Substitutions in a nanobody against a Clostridiaceae mRNA interferase

The nanobody covered a surface of the Clostridiaceae mRNA interferase built mainly from strands, with adjoining loops and a short stretch of helix. Hydrophobic side chains lay there among charged groups and exposed backbone.

Target sequence: MKIYRNSIIMVDFGELQGSVQKGIRPGVVIQNDIGNKYSTTTIVVPITGRIKKTLPTHHELSSKNYCCLKCDSTILAEQVITISKEQILDIIGHLRDEDEFKLNEILAISMNIKTTEI

Starting nanobody: EVQLVESGGGLVQAGGSLRLSCAASGFTVSKGRMDWYRQAPGKQRVVVASIFTRGTTIYSNSVKGRFTISRDNAKNTVYLQMNSLKPEDTAVYYCAAFKYDDPVRRTYAYWGQGTQVTVSS

Predicted complex (target, then binder):
Amino acid sequence: MKIYRNSIIMVDFGELQGSVQKGIRPGVVIQNDIGNKYSTTTIVVPITGRIKKTLPTHHELSSKNYCCLKCDSTILAEQVITISKEQILDIIGHLRDEDEFKLNEILAISMNIKTTEI
Amino acid sequence: EVQLVESGGGLVQAGGSLRLSCAASGFTVSKGRMDWYRQAPGKQRVVVASIFTRGTTIYSNSVKGRFTISRDNAKNTVYLQMNSLKPEDTAVYYCAAFKYDDPVRRTYAYWGQGTQVTVSS
């Protein structure tokens, strides 16, 4: 199973404490592809269903654009998680170009990265 | 060409059991996500069970503990064992396959024609 940056994957997050996502749910791979090729781990952000109150670190995905998603969904860029590749159940899709750009924006917000660096 | 053909539907008394089959051609059932969906009269089509490439299964809350999804790779077939059936399980049941095409980076969805399950009280 080969994963790439911006792959949409189904992940077994197991049981996590607090407000982090848990159980089996989709996620987006955000690790660079050198890491994705050679490491036993990758870095993901979860995708969850409908959210009433969104944050600047959220980006919505329409199920009309993603048949791999069961409903309109939200990427949670504030919930960055390192996972073992053994937790990956399936590759279910890939982000469209416009959603890739938005993902990069919300990750920069989440990590306090300035896109206009001096 | 991908084809999914469901069979095994029918009429059954409440508390009874049925086993649905989904025979696949043009798609290897172990190399993609396979789902069972159902659509009750006047309702939207909803997923009830999924099996992933690594064999892990998930179920909707309404069927968990009563239904079991499985696959036979040699027969290229996916099953839905339905036990303790209730009248609310009455629906058309659809097999679905989701194929991720790595070079094109697209997911394609394929659907069977459906098989009717009717549970009488």
């Amino acid at each position: 199973m080969k994963i790439y940056r911006n792959s949409i994957i189904m992940v077994d997050f197991g049981e996590l404490q607090g407000s982090v996502q848990k159980g089996i749910r989709p996620g987006v791979v955000i690790q660079n592809d050198i890491g994705n090729k050679y490491s036993t781990t990758t870095i993901v952000v979860p995708i969850t269903g409908r959210i009433k109150k969104t944050l600047p670190t959220h980006h919505e995905l329409s199920s009309k654009n993603y048949c791999c998603l069961k409903c309109d969904s939200t990427i949670l860029a504030e919930q960055v998680i390192t996972i073992s590749k053994e937790q990956i159940l399936d590759i279910i899709g890939h982000l469209r170009d416009e959603d890739e750009f938005k993902l990069n924006e919300i990750l920069a917000i989440s990590m306090n990265i300035k896109t206009t660096e001096i | 060409e991908v084809q999914l053909v469901e069979s095994g539907g029918g009429l059954v008394q409440a508390g009874g059991s049925l086993r649905l089959s989904c025979a696949a051609s043009g798609f290897t059932v172990s190399k993609g996500r396979m789902d069972w969906y159902r659509q009750a009269p006047g309702k939207q089509r909803v997923v009830v069970a999924s099996i992933f490439t690594r064999g892990t299964t998930i179920y909707s809350n309404s069927v968990k503990g009563r239904f079991t999804i499985s696959r036979d790779n040699a027969k290229n077939t996916v099953y839905l064992q339905m036990n303790s059936l209730k009248p609310e399980d009455t629906a058309v049941y659809y097999c679905a396959a989701f194929k991720y095409d790595d070079p094109v980076r697209r997911t394609y969805a394929y659907w069977g024609q459906g098989t009717q399950v009717t549970v009488s009280s």

All structures and binding changes described here were computed, and none was measured. Numbering runs sequentially along each chain and follows no antibody convention.

At the start, the binder's CDR2 loop lay over target Met10, Ile24, Leu89 and Asp90, while its CDR3 loop met target Cys67 and the strand from Ile91 to His94. Each mutant was made from the working design, meaning the best one so far, and compared with it.

1. The first mutant changed binder threonine 53 to arginine, in CDR2. The threonine had hydrogen-bonded to the backbone of target Leu89 and rested against Asp90. Basically, the substitution pushed predicted binding downward. The mutant could not be placed reliably, so its contacts were unknown, but a long, charged side chain probably fitted poorly so near the target's backbone. The starting nanobody remained the working design.

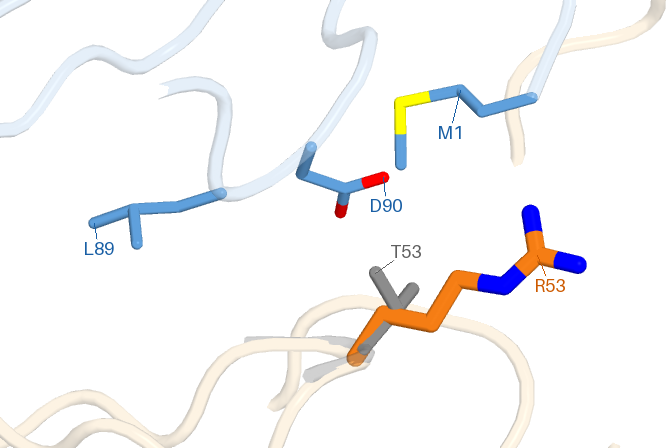
Threonine 53 to arginine, with the old side chain gray, the new one orange, and target Met1, Leu89 and Asp90 blue. The close-ups each come from a single predicted structure, whose polar contacts are dashed; the text counts only contacts that most of the models share.

2. In CDR3, the substitution was aspartate 102 to glutamate. The aspartate had only grazed target Tyr4. It would seem that this left predicted affinity higher. Glu102 settled against Tyr4, suggesting that an extra methylene group supplied useful reach while preserving the charge. This mutant became the working design.

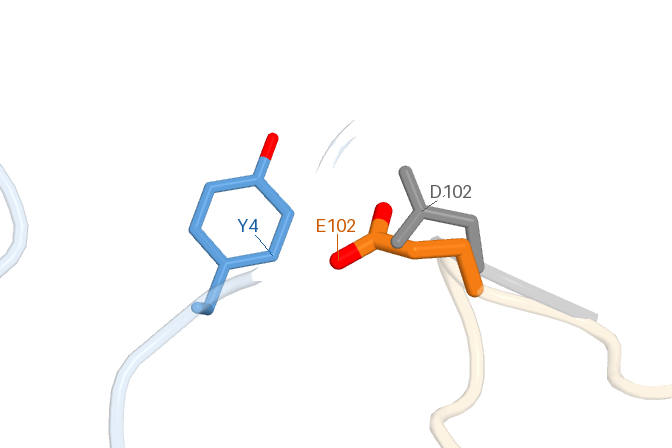
Aspartate 102 to glutamate, beside target Tyr4.

3. This mutant combined arginine 33 to leucine in CDR1 with phenylalanine 52 to valine in CDR2. The arginine had brushed target Met10, Cys68, Asp90 and Ile92, while the phenylalanine had pressed against Met10, Ile24, Leu89 and Asp90. For this binder, the pair greatly hindered predicted binding. No dependable arrangement emerged. Removing a broad ring from a largely hydrophobic patch was a plausible cause, although the substitutions were not separated. Neither was kept.

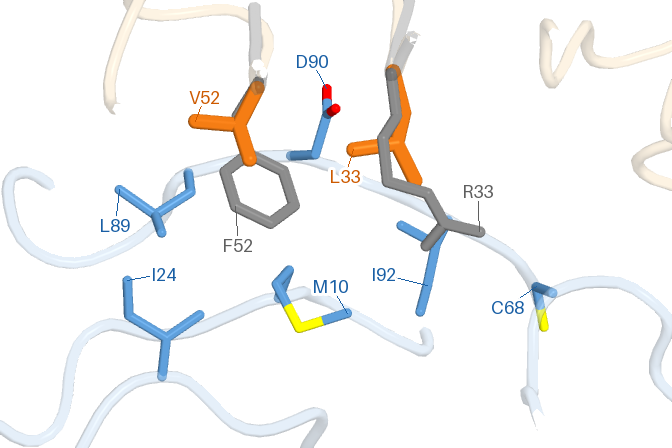
Phenylalanine 52 to valine and arginine 33 to leucine, laid onto the earlier design's pose, with target Met10, Ile24, Cys68, Leu89, Asp90 and Ile92.

4. Next came threonine 53 to asparagine in CDR2 and tyrosine 100 to histidine in CDR3. The threonine had hydrogen-bonded to target Asp90 and the Leu89 backbone, and the tyrosine had lain along target Ile91, Ile92, Gly93 and His94. Basically, the pair pushed modelled binding sharply downward. The mutant's placement was uncertain. Histidine's smaller, more polar ring may have covered the strand less well, and asparagine may have disturbed the hydrogen bonds. Both were discarded.

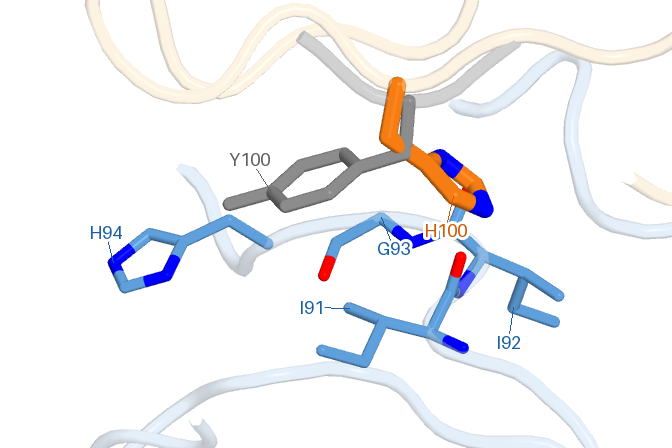
Tyrosine 100 to histidine, laid onto the earlier design's pose, along target Ile91 to His94.

5. Another CDR2 mutant changed threonine 56 to aspartate. The threonine had leaned on target Leu89. It would seem that predicted affinity stayed about where it was. Asp56 still touched Leu89, although its negative charge now lay near that of target Asp12. Its similar size apparently sufficed, and any repulsion had little net effect. The working design kept Thr56.

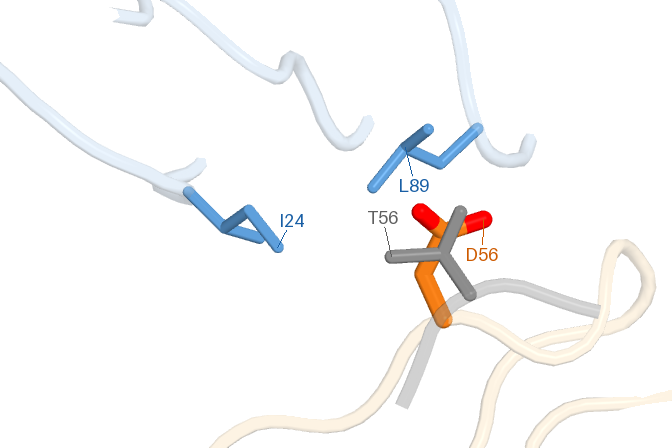
Threonine 56 to aspartate, near target Ile24 and Leu89.

6. In CDR1, the substitution was arginine 33 to tyrosine. The arginine had made only glancing contact with target Met10, Cys68, Asp90 and Ile92. For this binder, the change helped predicted binding. Tyr33 lay against target Ile92 and hydrogen-bonded to the Cys68 backbone. Elsewhere, binder Asp35 gained a salt bridge to target Lys70, binder Thr53 a backbone hydrogen bond to target Asp90, and binder Ala109 a contact with target Cys67, while binder Thr107 left target Cys68. An uncharged ring probably suited this partly hydrophobic spot better than arginine. Tyr33 was carried forward.

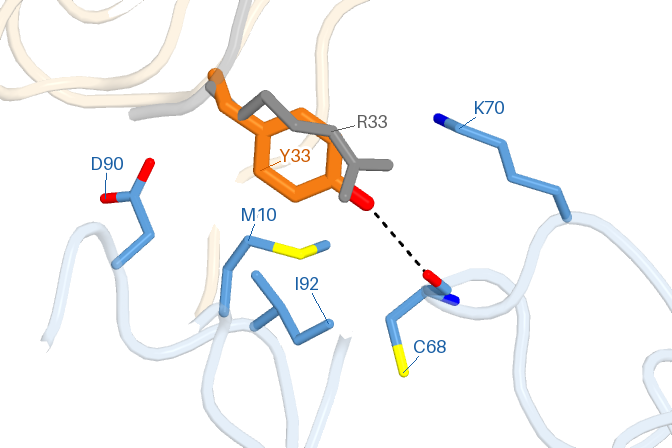
Arginine 33 to tyrosine, among target Met10, Cys68, Lys70, Asp90 and Ile92.

7. This mutant paired isoleucine 58 to tryptophan in CDR2 with phenylalanine 98 to leucine in CDR3. The old residues had touched target Ile24 and Cys67, respectively. Basically, the pair pushed computed binding upward. Trp58 stayed on Ile24, while Leu98 met target Cys68 and Ile92. Binder Tyr33 gained contact with target Met10 and Asp90, and binder Ala109 left target Cys67. The smaller leucine may have let the surfaces settle together, though neither substitution could be credited alone. Both entered the working design.

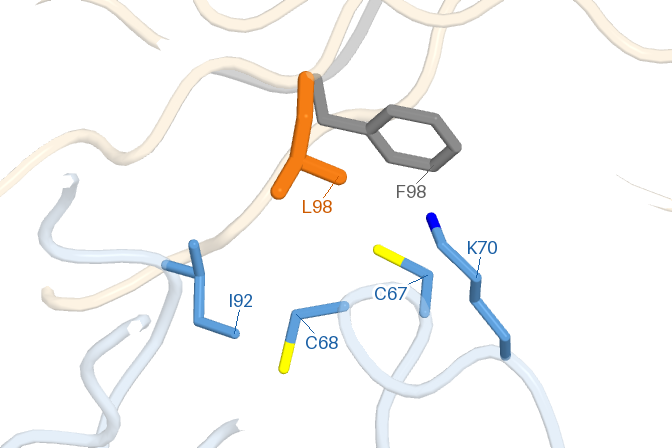
Phenylalanine 98 to leucine, near target Cys67, Cys68, Lys70 and Ile92.

8. Next came binder tryptophan 58 to aspartate, replacing a ring that had rested on target Ile24. It would seem that this left modelled affinity roughly unchanged. Asp58 still reached Ile24, although framework Tyr37 lost a hydrogen bond to target Lys70. Such different side chains faring alike suggested a tolerant position, and hinted that Leu98 had mattered more in the preceding pair. Trp58 was retained.

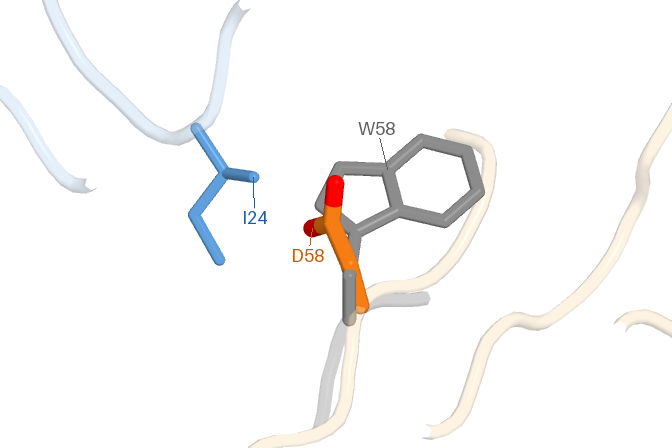
Tryptophan 58 to aspartate, beside target Ile24.

9. The following mutant changed binder threonine 56 to tryptophan, where the small side chain had touched target Leu89. For this binder, the substitution severely hindered predicted binding. Trp56 kept that contact, and binder Leu98 and Ala109 reached target Cys67. However, binder Tyr33 lost target Met10 and Asp90, and Leu98 lost target Ile92. The added bulk probably shifted the nanobody, disturbing its fit beyond the substituted site. Thr56 stayed.

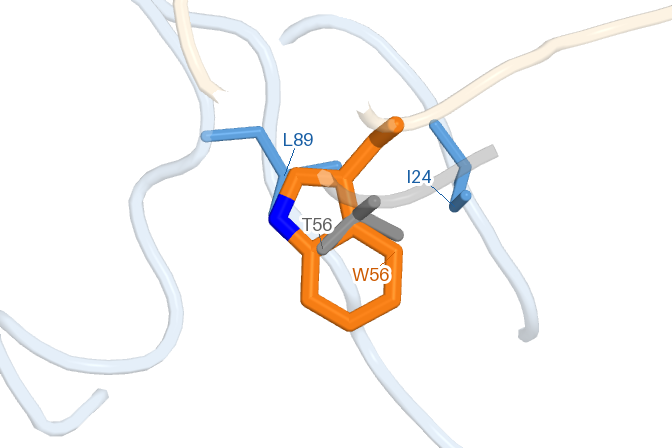
Threonine 56 to tryptophan, near target Ile24 and Leu89.

10. Two CDR2 substitutions came together, phenylalanine 52 to aspartate and threonine 57 to isoleucine. The ring had covered target Met10, Ile24, Leu89 and Asp90, whereas the threonine had scarcely reached Ile24. Basically, the pair drove predicted binding far downward. No trustworthy complex was obtained. Putting a negative charge on a hydrophobic patch beside target Asp90 was probably costly, though the isoleucine could have contributed. The working design was unchanged.

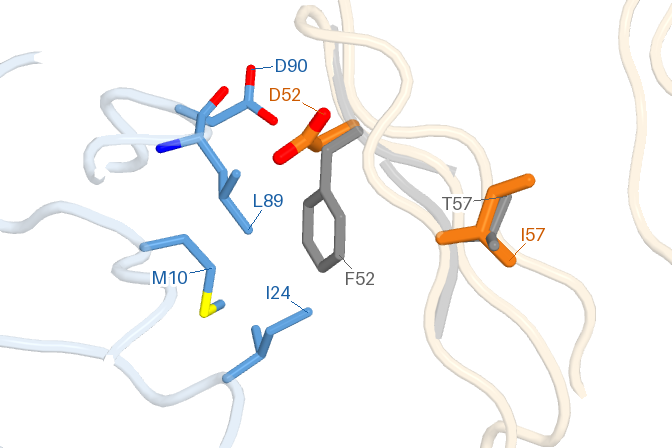
Phenylalanine 52 to aspartate and threonine 57 to isoleucine, laid onto the earlier design's pose, with target Met10, Ile24, Leu89 and Asp90.

11. This mutant joined arginine 54 to tyrosine in CDR2 with tyrosine 100 to asparagine in CDR3. The arginine had touched target Glu86 and hydrogen-bonded to its backbone and that of Ile88, and Tyr100 had covered target Ile91 to His94. It would seem that the pair left predicted affinity much lower. Tyr54 touched target Met1 instead, and Asn100 merely skimmed Ile91 and His94. Among other shifts, binder Tyr33 lost target Met10 and Asp90, and binder Arg105 replaced Glu102 against target Tyr4. Lost strand coverage, lost hydrogen bonds or both could have been responsible. Neither substitution was kept.

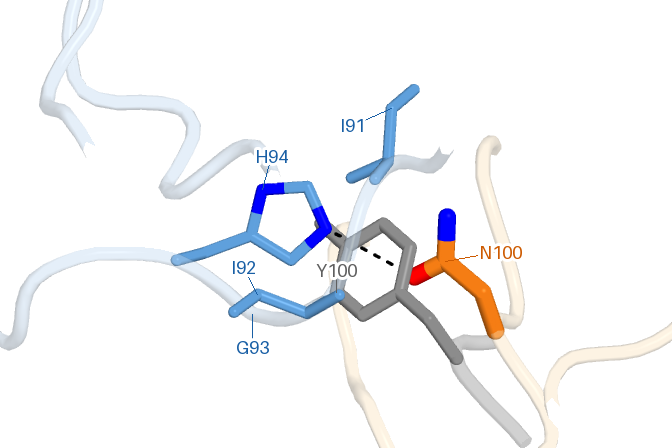
Tyrosine 100 to asparagine, along target Ile91 to His94.

12. The next binder substitutions were tyrosine 33 to isoleucine and arginine 54 to lysine. By then the tyrosine touched target Met10, Asp90 and Ile92 and hydrogen-bonded to Lys70, while the arginine held the target backbone at Glu86 and Ile88. For this binder, the pair helped modelled binding. Ile33 retained only Asp90, and Lys54 only the Ile88 hydrogen bond, but binder Thr53 now pressed on target Asp90 and binder Leu98 on target Cys67. The neighbors may have fitted better, though the contacts did not clearly explain the gain. Both substitutions were carried forward.

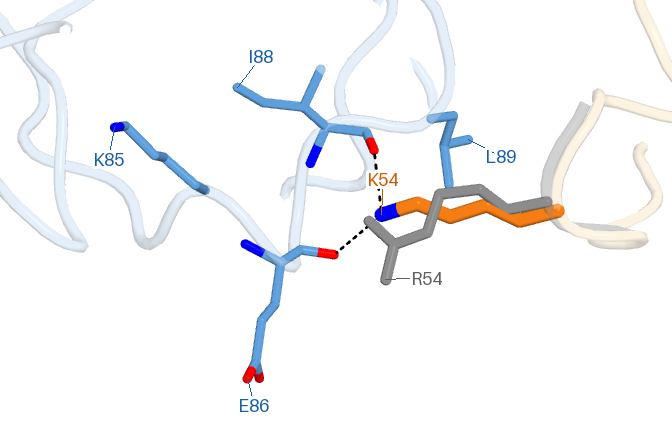
Arginine 54 to lysine, near target Lys85, Glu86, Ile88 and Leu89.

13. In CDR2, phenylalanine 52 to methionine accompanied threonine 56 to leucine. Both old residues had touched target Leu89, and the ring had also met Met10, Ile24 and Asp90. Basically, the pair pushed computed binding steeply downward. Met52 kept only Met10 and Leu89, while Leu56 touched Ile24 and Leu89. Binder Trp58 lost target Ile24 and binder Leu98 lost target Cys68 and Ile92, despite gains elsewhere at target Tyr4 and Ile92. A flexible chain may have replaced the ring poorly, or bulk at position 56 may again have shifted the interface. Both were dropped.

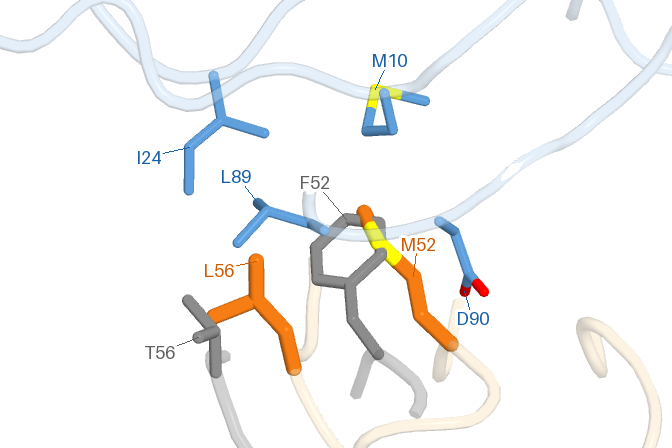
Phenylalanine 52 to methionine and threonine 56 to leucine, with target Met10, Ile24, Leu89 and Asp90.

14. Binder threonine 53 to asparagine was then tried alone. The threonine had nestled against target Asp90, with both backbone and side-chain hydrogen bonding. It would seem that the substitution left predicted affinity lower. Asn53 preserved only the backbone bond. Polarity alone was apparently insufficient, and threonine's compact, branched shape probably positioned its hydroxyl better. The working design kept Thr53.

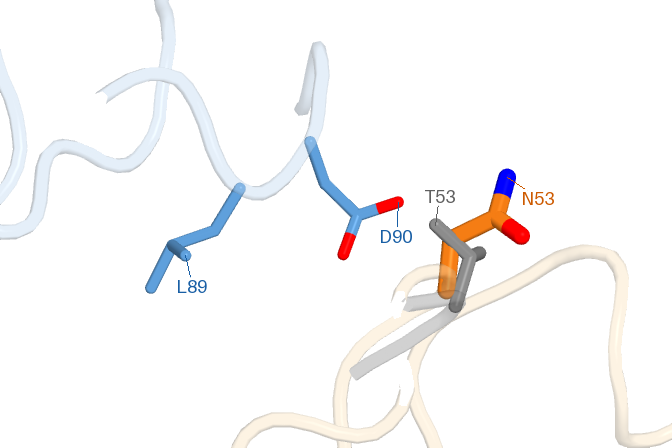
Threonine 53 to asparagine, beside target Leu89 and Asp90.

15. Changing binder tyrosine 100 to phenylalanine removed the hydroxyl from the ring lying along target Ile91 to His94. For this binder, the substitution was predicted to be about binding-neutral. Phe100 covered the same stretch, suggesting that the ring did the work and the hydroxyl was dispensable. Tyr100 remained.

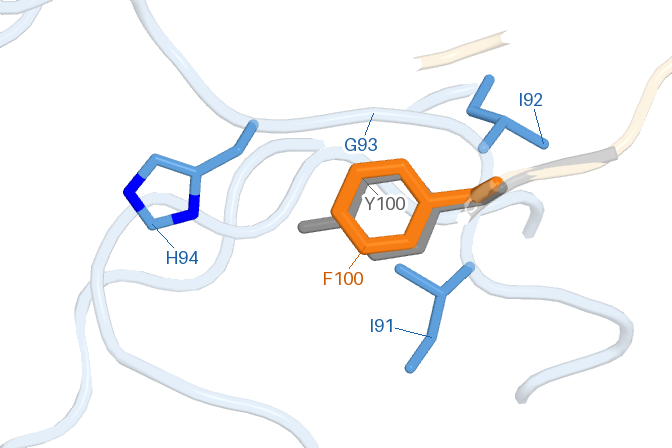
Tyrosine 100 to phenylalanine, along target Ile91 to His94.

16. In CDR3, tyrosine 100 to arginine was combined with threonine 107 to valine. The tyrosine had covered target Ile91 to His94, while the threonine had touched target Cys67 and Cys68 and hydrogen-bonded to the Ile92 backbone. Basically, the pair pushed predicted binding far downward. Arg100 traded the ring's contacts for a salt bridge with target Asp90. Val107, lacking a hydroxyl, only grazed target Cys67, Ile92 and Gly93, and the hydrogen bond disappeared. Binder Leu98 also lost its contacts, although binder Ile33 reached target Ile92. The salt bridge apparently could not repay these losses, and neither substitution was kept.

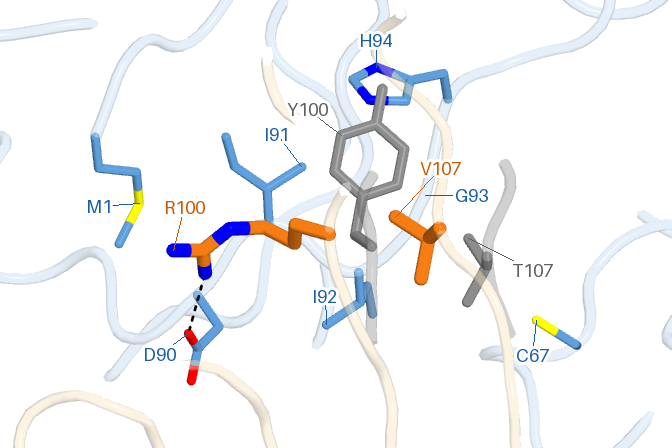
Tyrosine 100 to arginine and threonine 107 to valine, with target Met1, Cys67 and Asp90 to His94.

The best design overall was mutant 12, which was predicted to bind far better than the start and had a confidently modelled interface. It carried Ile33, Lys54, Trp58, Leu98 and Glu102.

Final nanobody: EVQLVESGGGLVQAGGSLRLSCAASGFTVSKGIMDWYRQAPGKQRVVVASIFTKGTTWYSNSVKGRFTISRDNAKNTVYLQMNSLKPEDTAVYYCAALKYDEPVRRTYAYWGQGTQVTVSS

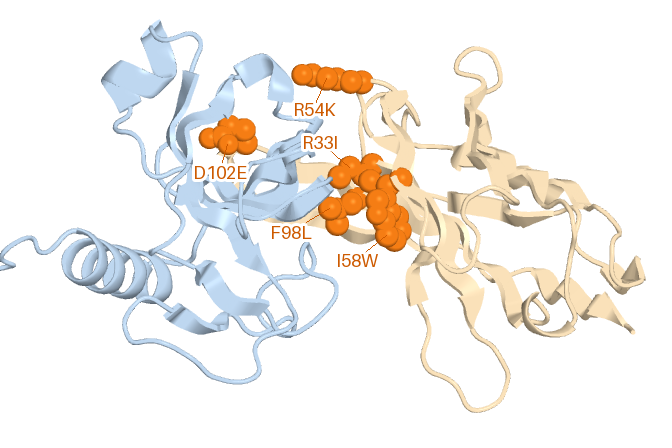
The final complex, with the target pale blue, the binder pale orange and side chains that differ from the start as orange spheres.

Against this target, the predictions favored aromatic rings at binder positions 52 and 100: phenylalanine over target Met10, Ile24 and Leu89, and tyrosine or phenylalanine along target Ile91 to His94. Every mutant departing from these choices fared much worse, though each carried a second substitution. The predictions also favored threonine at binder position 53 against target Asp90, a small residue at 56, and glutamate's reach at 102. Binder Thr107, bonded to the target backbone, seemed worth preserving, although it was never changed alone.

Uncharged tyrosine was preferred to arginine at binder position 33, and isoleucine did better still when paired with Lys54. Leu98 appeared to suit the surface around target Cys68 and Ile92, while binder position 58 tolerated very different chemistry. The changes to avoid, by these predictions, were bulk at 56, longer polar side chains at 53, and giving up ring coverage at 52 or 100, even in exchange for a salt bridge.